# Side-chain variants of a minibinder against a gamma tubulin complex component

Target sequence: MNMTVKMYYLLSCYHKFSKQMGNDSVTVNDRRLLEEMLHFLNAYNLHCSIYVVPRLWSVFIDKLSKSSSLEEILSFQNSFFADTMAQCFLPDPKFMDLLSNLVSVIHDFTTGDVNYDQSAQNWNEYLGKMCSLLSKPNNNNAYSQLHSRIFSQFY

Starting binder sequence: DKYEEQVISISRQIRKEAKAGKGAARAKELIDELPRVPDEAKAEDPSKLFSYFLLYYDAVDNN

Computed backbone of the complex, before any changes:
Amino acid sequence: MNMTVKMYYLLSCYHKFSKQMGNDSVTVNDRRLLEEMLHFLNAYNLHCSIYVVPRLWSVFIDKLSKSSSLEEILSFQNSFFADTMAQCFLPDPKFMDLLSNLVSVIHDFTTGDVNYDQSAQNWNEYLGKMCSLLSKPNNNNAYSQLHSRIFSQFY
Amino acid sequence: DKYEEQVISISRQIRKEAKAGKGAARAKELIDELPRVPDEAKAEDPSKLFSYFLLYYDAVDNN
């Protein structure tokens, strides 16, 4: 599946989910699971929208202001794309696979296709694998920043 | 939404000018217009900035 298509689907789920879940009357367990799911989607979207994009956009625009060569401008644009996608983990197949599975669990639970007990089990399994992935050392510290946003909030 | 249309339109013009090999001044002019769209959208809904990035990337890379 095209990386861009997966991201449009995720963002559509985030916007729909965040607007509707505040109005549902649900059991305590269902509400707790839905809040975890919303927290995860929100953490990833804020990582990309607030931390990654504005920062790298500023760097890109600063480089453009100092250039008079079309070749440099195109090179800076390509670097901006590559760096932004990398820090949002779009080229990372392990991350994207786990993300896709987490989104599928959210979809199946919120549509009622899968009940609470099985949804919670599946959610905890994939979220545990995501926690393990994001705990691994990597070259750009971006895992650590997202890990913090998802897992360290209340401790 | 109007910010999505503006991002797509500006991004396509950037690609068109770059492929034509036109001067850096025109490319800078178009790219300088792009920050206004995210700044305005940020005031309304900053959570959409990633989707605007994806639209920019898609408009330049695929079209």

The target is a gamma tubulin complex component C-terminal domain-containing protein from Onchocercidae, and the binder is a helical miniprotein of 63 residues. Every structure and binding effect described here is a model prediction, and none is an experimental result.

The site is mostly helical and largely hydrophobic. In the starting design, binder helix 3 sets F50 among target M7, L11, C48, S49, C88 and L90, and gathers F53, Y56, Y57 and V60 around target F81. Binder helix 2 lies against target W57, F60, I61 and L64, while helix 1 meets target L74 through A18. Each design is made from the incumbent, the best sequence so far, and compared with it.

## The first loop and the faces of helices 2 and 3

The K22V design is predicted to bind about as tightly as the start. Binder K22, in the loop after helix 1, only grazes target L70, and valine does the same. A hydrophobic side chain presumably has little to offer with so little surface to cover. The start remains the incumbent.

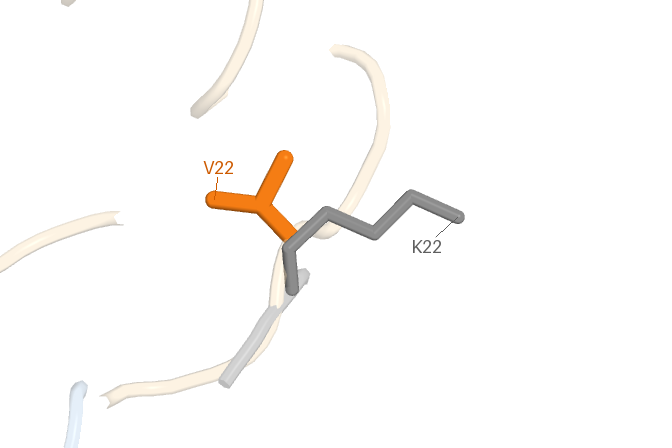
Close-up of K22V, with the old side chain gray and the new one orange; target residues, blue in other close-ups, are too distant to be drawn. Here and below, any dashes link polar atoms that lie close in one sampled model; only those that persist from model to model count as bonds in the text.

With L55N, predicted binding is far weaker. Binder L55 on helix 3 rests against target Y8, whereas the asparagine design cannot be placed on the target with confidence. A polar amide may be a poor neighbor for the aromatic ring, or it may unsettle the binder's own helix, since asparagine favors helices much less than leucine does. L55 stays.

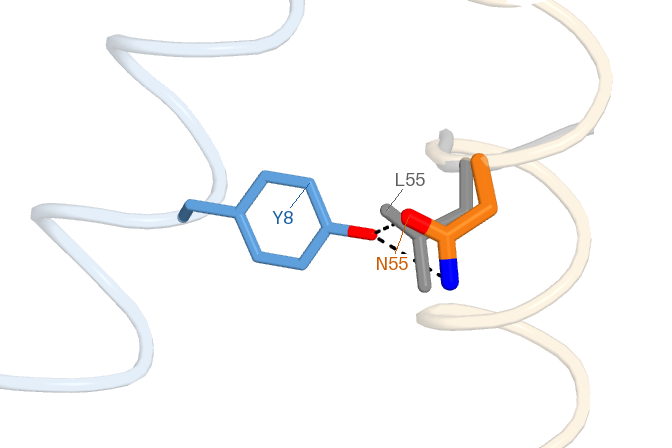
Binder mutation L55N beside target Y8.

A design combining I31R and Y57F is predicted to bind far more weakly. In the incumbent, I31 on helix 2 contacts target F60 and L64, and Y57 on helix 3 contacts target F81 and M85. The double mutant has no reliable bound arrangement. Putting a charge into a hydrophobic patch looks more disruptive than removing a hydroxyl from a ring, but the two effects are not separated. Both mutations are dropped.

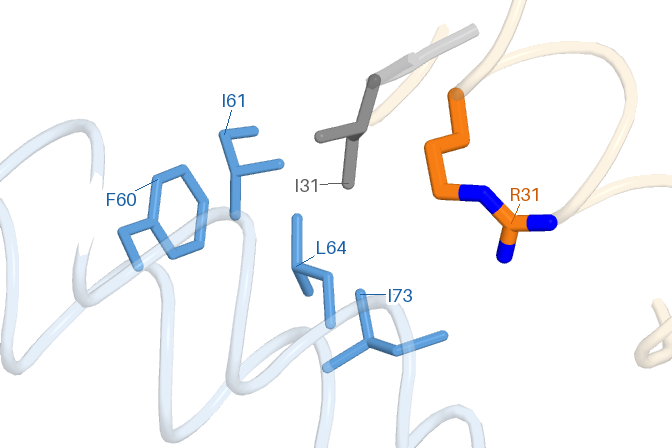
I31R laid onto the earlier design's pose, with target F60, I61, L64 and I73.

D58I gives a design that is predicted to bind much more weakly. Binder D58 on helix 3 has only a marginal contact with target T4, yet with isoleucine the placement of the whole binder becomes uncertain. That contact does not explain so large a loss. The aspartate may matter to the binder's own structure or surface polarity, and it is retained.

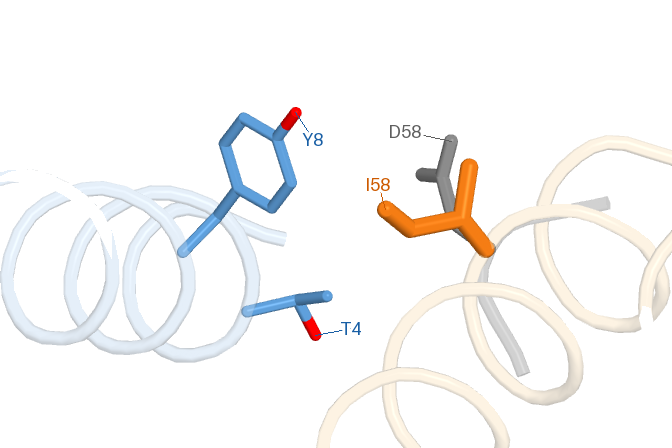
Binder mutation D58I near target T4 and Y8.

The P38F design is predicted to bind far more tightly. Binder position 38, on helix 2, lies against target W57 both before and after the mutation. The gain probably comes from the quality of that contact, since a phenyl ring can cover more of a broad indole than proline can. Replacing proline may also ease the helical backbone. This design becomes the incumbent.

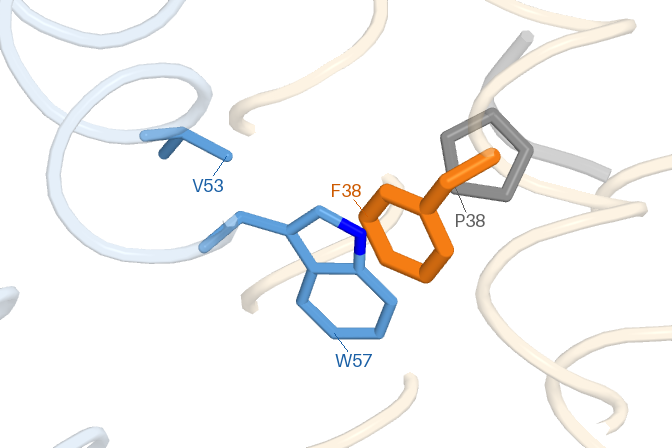
P38F on the binder, shown with target V53 and W57.

## Along helix 3 and the loop beyond it

Adding D61N leaves predicted binding about where it was. Binder D61, in the loop after helix 3, has no persistent contact with the target, and asparagine only brushes target F81. Removing the charge at this peripheral position seems to matter little, and the mutation is not adopted here.

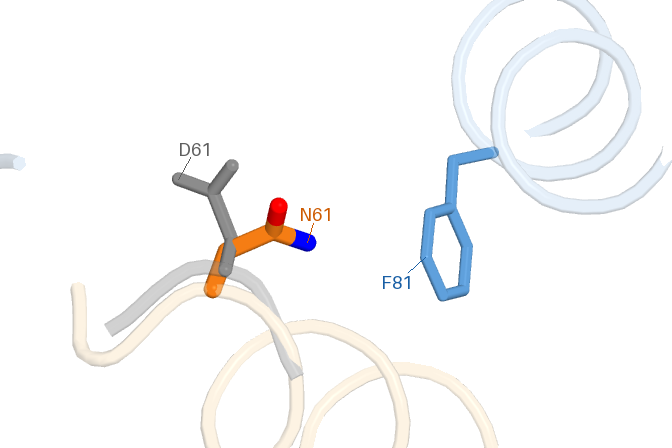
Binder mutation D61N next to target F81.

S51W is predicted to bind on a par with the incumbent. The small serine on binder helix 3 scarcely reaches target Y8 and L11, while tryptophan settles against both. At the same time, binder L55 loses its contact with target Y8. The new ring may simply trade one contact for another, and S51 stays.

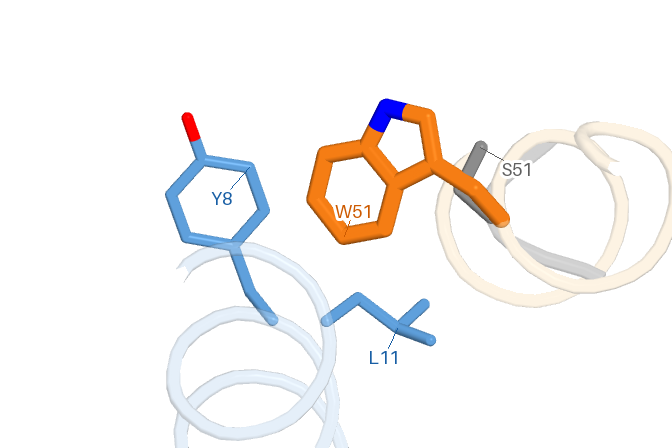
S51W on the binder, with target Y8 and L11.

For F50I, the prediction is essentially unchanged binding. Binder F50 contacts target M7, C48, S49, C88 and L90. Isoleucine keeps the packing with M7 and C48, along with the backbone hydrogen bond to target S49. Elsewhere, binder K28 gains a hydrogen bond to the backbone of target S67, and binder F53 loses contact with target V53. A smaller hydrophobic residue appears adequate, perhaps helped by the new bond, but the incumbent keeps F50.

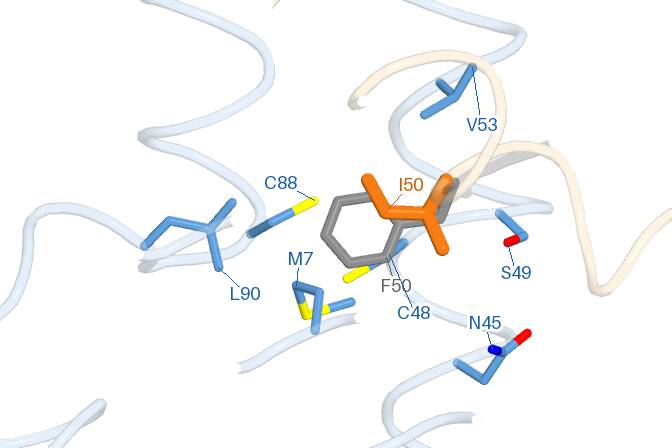
Binder mutation F50I among target M7, N45, C48, S49, V53, C88 and L90.

## Around target W57 and Y8

Together, L34V and L49I are predicted to make the binder bind more weakly. On binder helix 2, V34 still meets target W57 as leucine did. On helix 3, I49 keeps the contact with target S49 and adds V53, while binder F50 picks up target Y44. The added contacts therefore do not account for the result. The shorter valine may cover W57 less well, although this pair cannot show which mutation is responsible. Neither is kept.

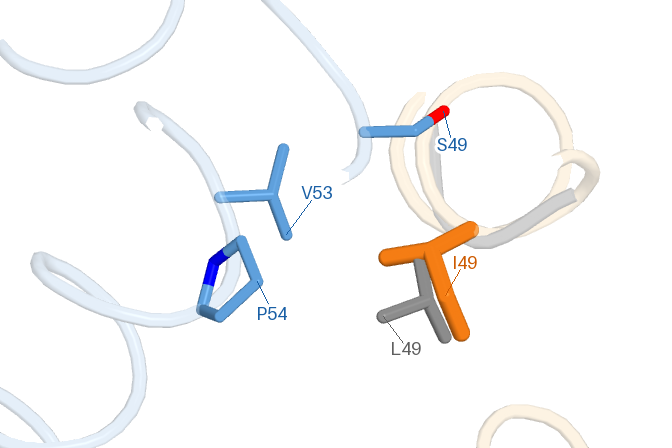
The L49I mutation of the pair, with target S49, V53 and P54.

The design carrying F38V and L55V is predicted to bind more weakly than the incumbent. Binder V38 remains against target W57, but V55 no longer holds the contact that leucine made with target Y8. Both mutations shrink a hydrophobic side chain, so reduced coverage of either target ring could contribute. F38 and L55 stay.

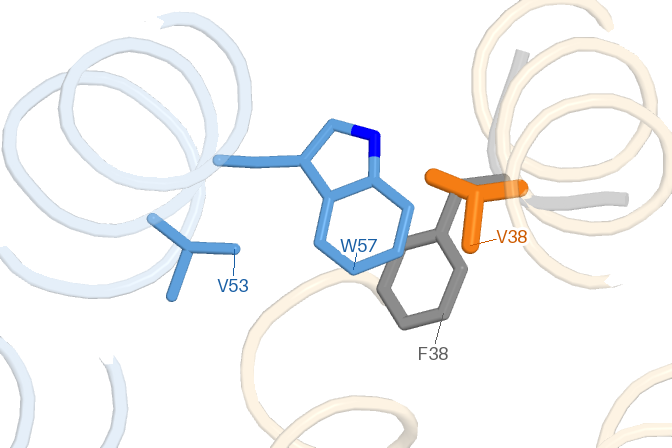
The F38V mutation of the pair, with target V53 and W57.

S51Y makes no appreciable difference to predicted binding. Like tryptophan, tyrosine turns the serine's faint contact with target Y8 and L11 into real packing, and binder L55 again loses Y8. Binder K28 also gains a hydrogen bond to the backbone of target S67, and binder F50 reaches target Y44. The two aromatic variants suggest that positions 51 and 55 compete for the same surface. The incumbent stands.

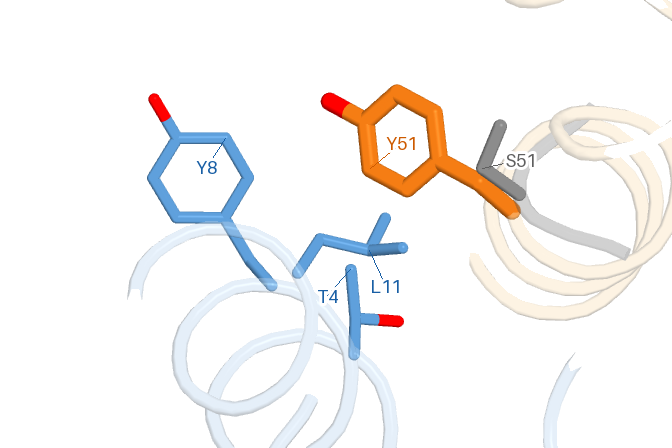
Binder mutation S51Y facing target T4, Y8 and L11.

## Beside the target's S67 loop

With K28T, the design is predicted to bind about as well as the incumbent. Lysine on binder helix 2 donates a hydrogen bond to the backbone of target L64 and lies along target I73. Threonine only skims I73, and binder A24 loses its contact with target S69. The lysine's bond may be worth little overall because water can satisfy the same groups. K28 is nevertheless retained, as threonine brings no gain.

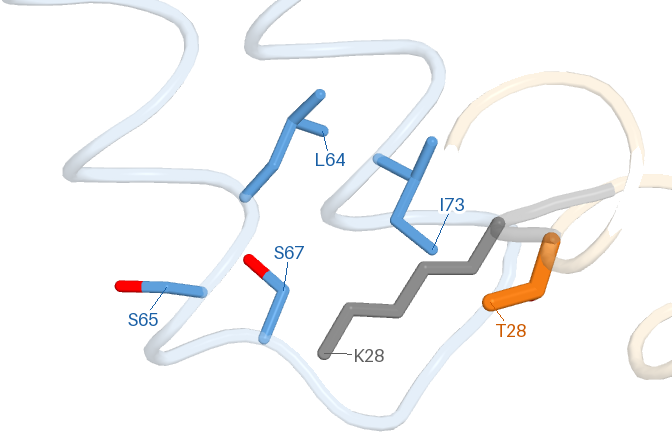
K28T on the binder, with target L64, S65, S67 and I73.

## Helix 3 near target V53

F53K is predicted to bind far more weakly. Binder F53 sits in the middle of the interface, surrounded by target V53, F80, F81, T84 and M85. With lysine there, no dependable model of the complex emerges. The likely cost is twofold: the ring that fills this mostly nonpolar hollow is gone, and a charge would have to shed water to replace it. The mutation is discarded.

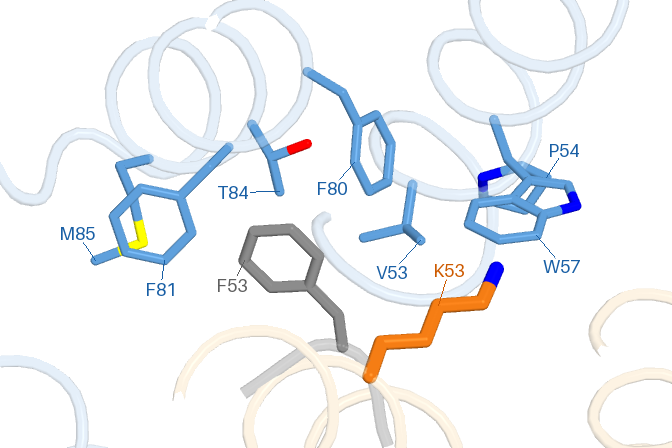
Binder mutation F53K amid target V53, P54, W57, F80, F81, T84 and M85.

The L49S design is predicted to bind much more weakly than the incumbent. Binder L49 contacts target S49, and the new serine contacts both target S49 and V53, so the list of partners does not explain the drop. Serine offers far less nonpolar surface and supports a helix less well, either of which could matter. Leucine is kept.

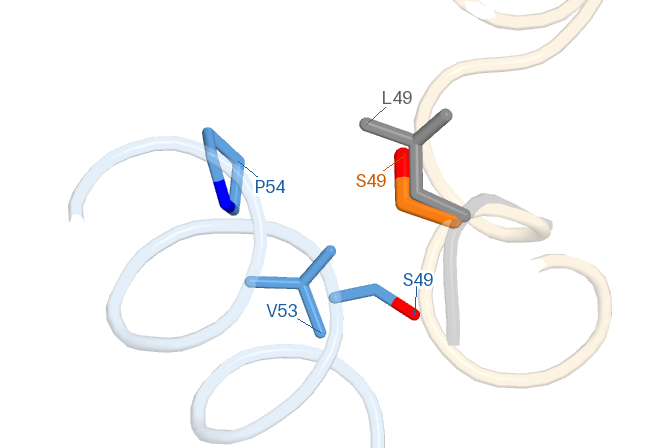
L49S on the binder, beside target S49, V53 and P54.

## Helix 1 and target L70

With E17I, the binder is predicted to bind more tightly. Glutamate on helix 1 has no lasting contact with the target, whereas isoleucine lies against target L70. Binder K28 also gains a hydrogen bond to the backbone of target S67. That bond appeared with F50I and S51Y without a net benefit, so extending the hydrophobic interface to L70 is the more plausible explanation. E17I joins P38F in the incumbent.

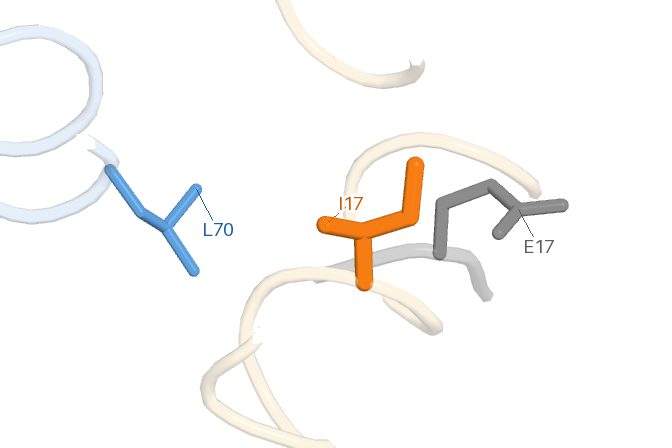
Binder mutation E17I with target L70.

## Across the target surface from S49 to F81

Introducing L49V and D61N together yields a design predicted to bind more tightly. Binder V49 keeps the contact with target S49 and adds V53, while N61 lightly touches target F81, where aspartate had no stable partner. Binder K28 gains packing against target L64. Two contacts disappear: binder A24 with target S69, and the backbone hydrogen bond from binder S47 to target S49.

D61N alone was neutral in an earlier incumbent, which points toward valine, perhaps as a compact hydrophobic fit beside target V53. L49V is not tested alone, however, so a joint effect remains possible. Both mutations are carried forward.

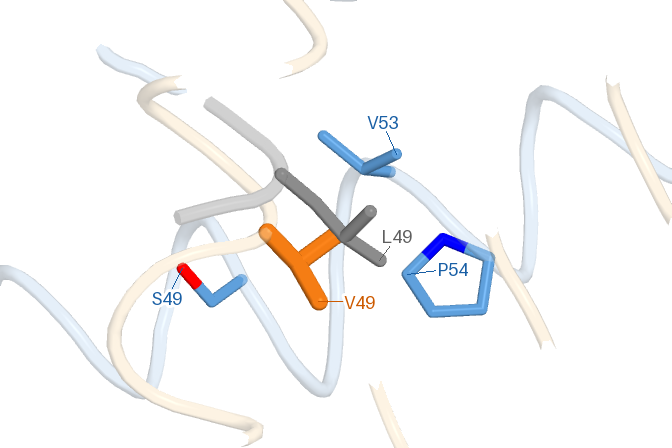
The L49V mutation of the pair, with target S49, V53 and P54.

The K28Q and Y56I double mutant is predicted to bind more weakly. Binder Q28 gives up the lysine's hydrogen bonds to the backbone of target L64 and S67, and its packing with L64 and I73. Binder Y56 contacts target W57, Q77, F80 and F81 and hydrogen bonds to Q77, but isoleucine retains only F81.

The changes spread further. Binder R15 now meets target L74 and Q77, with a hydrogen bond to the latter, while binder A24, I31 and P35 lose target L70, F60 and W57, respectively. The earlier tolerance of K28T makes loss of the tyrosine the likelier cause, though this design does not isolate it. Neither mutation is adopted.

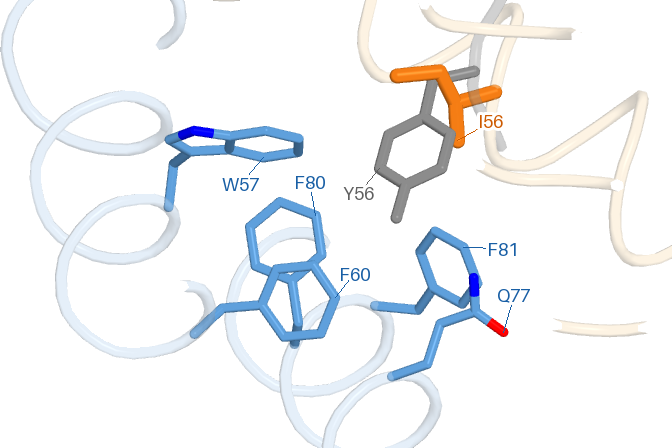
The Y56I mutation of the pair, with target W57, F60, Q77, F80 and F81.

V49I is predicted to bind much as the incumbent does. Both side chains at binder position 49 contact target S49 and V53, and both are hydrophobic and beta-branched, so the extra carbon appears to be accommodated without benefit. This also casts suspicion on L34V in the earlier pairing with L49I, although the backgrounds differ. Valine stays.

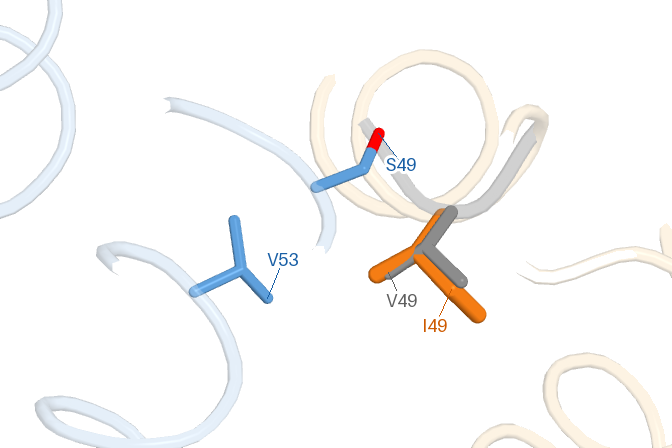
Binder mutation V49I against target S49 and V53.

## The whole interface

The best design of the series carries E17I, P38F, L49V and D61N, and is predicted to bind far more tightly than the start. Its interface is modelled with confidence.

Final binder sequence: DKYEEQVISISRQIRKIAKAGKGAARAKELIDELPRVFDEAKAEDPSKVFSYFLLYYDAVNNN

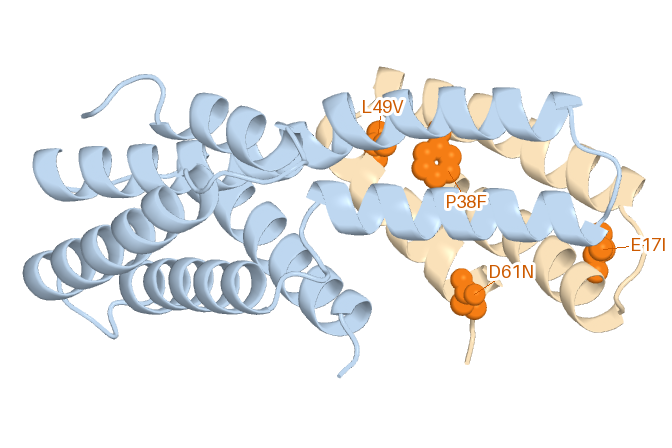
The whole final complex, with the target pale blue, the binder pale orange and the side chains that differ from the start shown as orange spheres.

The predictions favor a binder that covers this target with a broad hydrophobic face. At its center, binder F53 and Y56 set aromatic rings against target F80 and F81, with Y56 also hydrogen bonding to target Q77. On helix 2, phenylalanine at 38 against target W57 gives the clearest gain. Keeping binder I31, L34 and Y56 also looks prudent, though that evidence comes from paired mutations.

Toward the edges, the predictions favor isoleucine at binder position 17 to reach target L70, and valine or isoleucine at 49 beside target S49 and V53. Binder position 50 accepts either phenylalanine or isoleucine. The single mutations tried at binder positions 22, 28, 51 and 61 change little, even when they add or remove contacts.

The predictions disfavor a charge at binder position 53, and probably at 31, as well as small polar replacements for the hydrophobic residues at 49 and 55. They do not reward hydrophobicity everywhere: binder position 58 fares far better with aspartate than with isoleucine. Nonpolar side chains appear most useful where they cover nonpolar target surface without displacing a neighbor.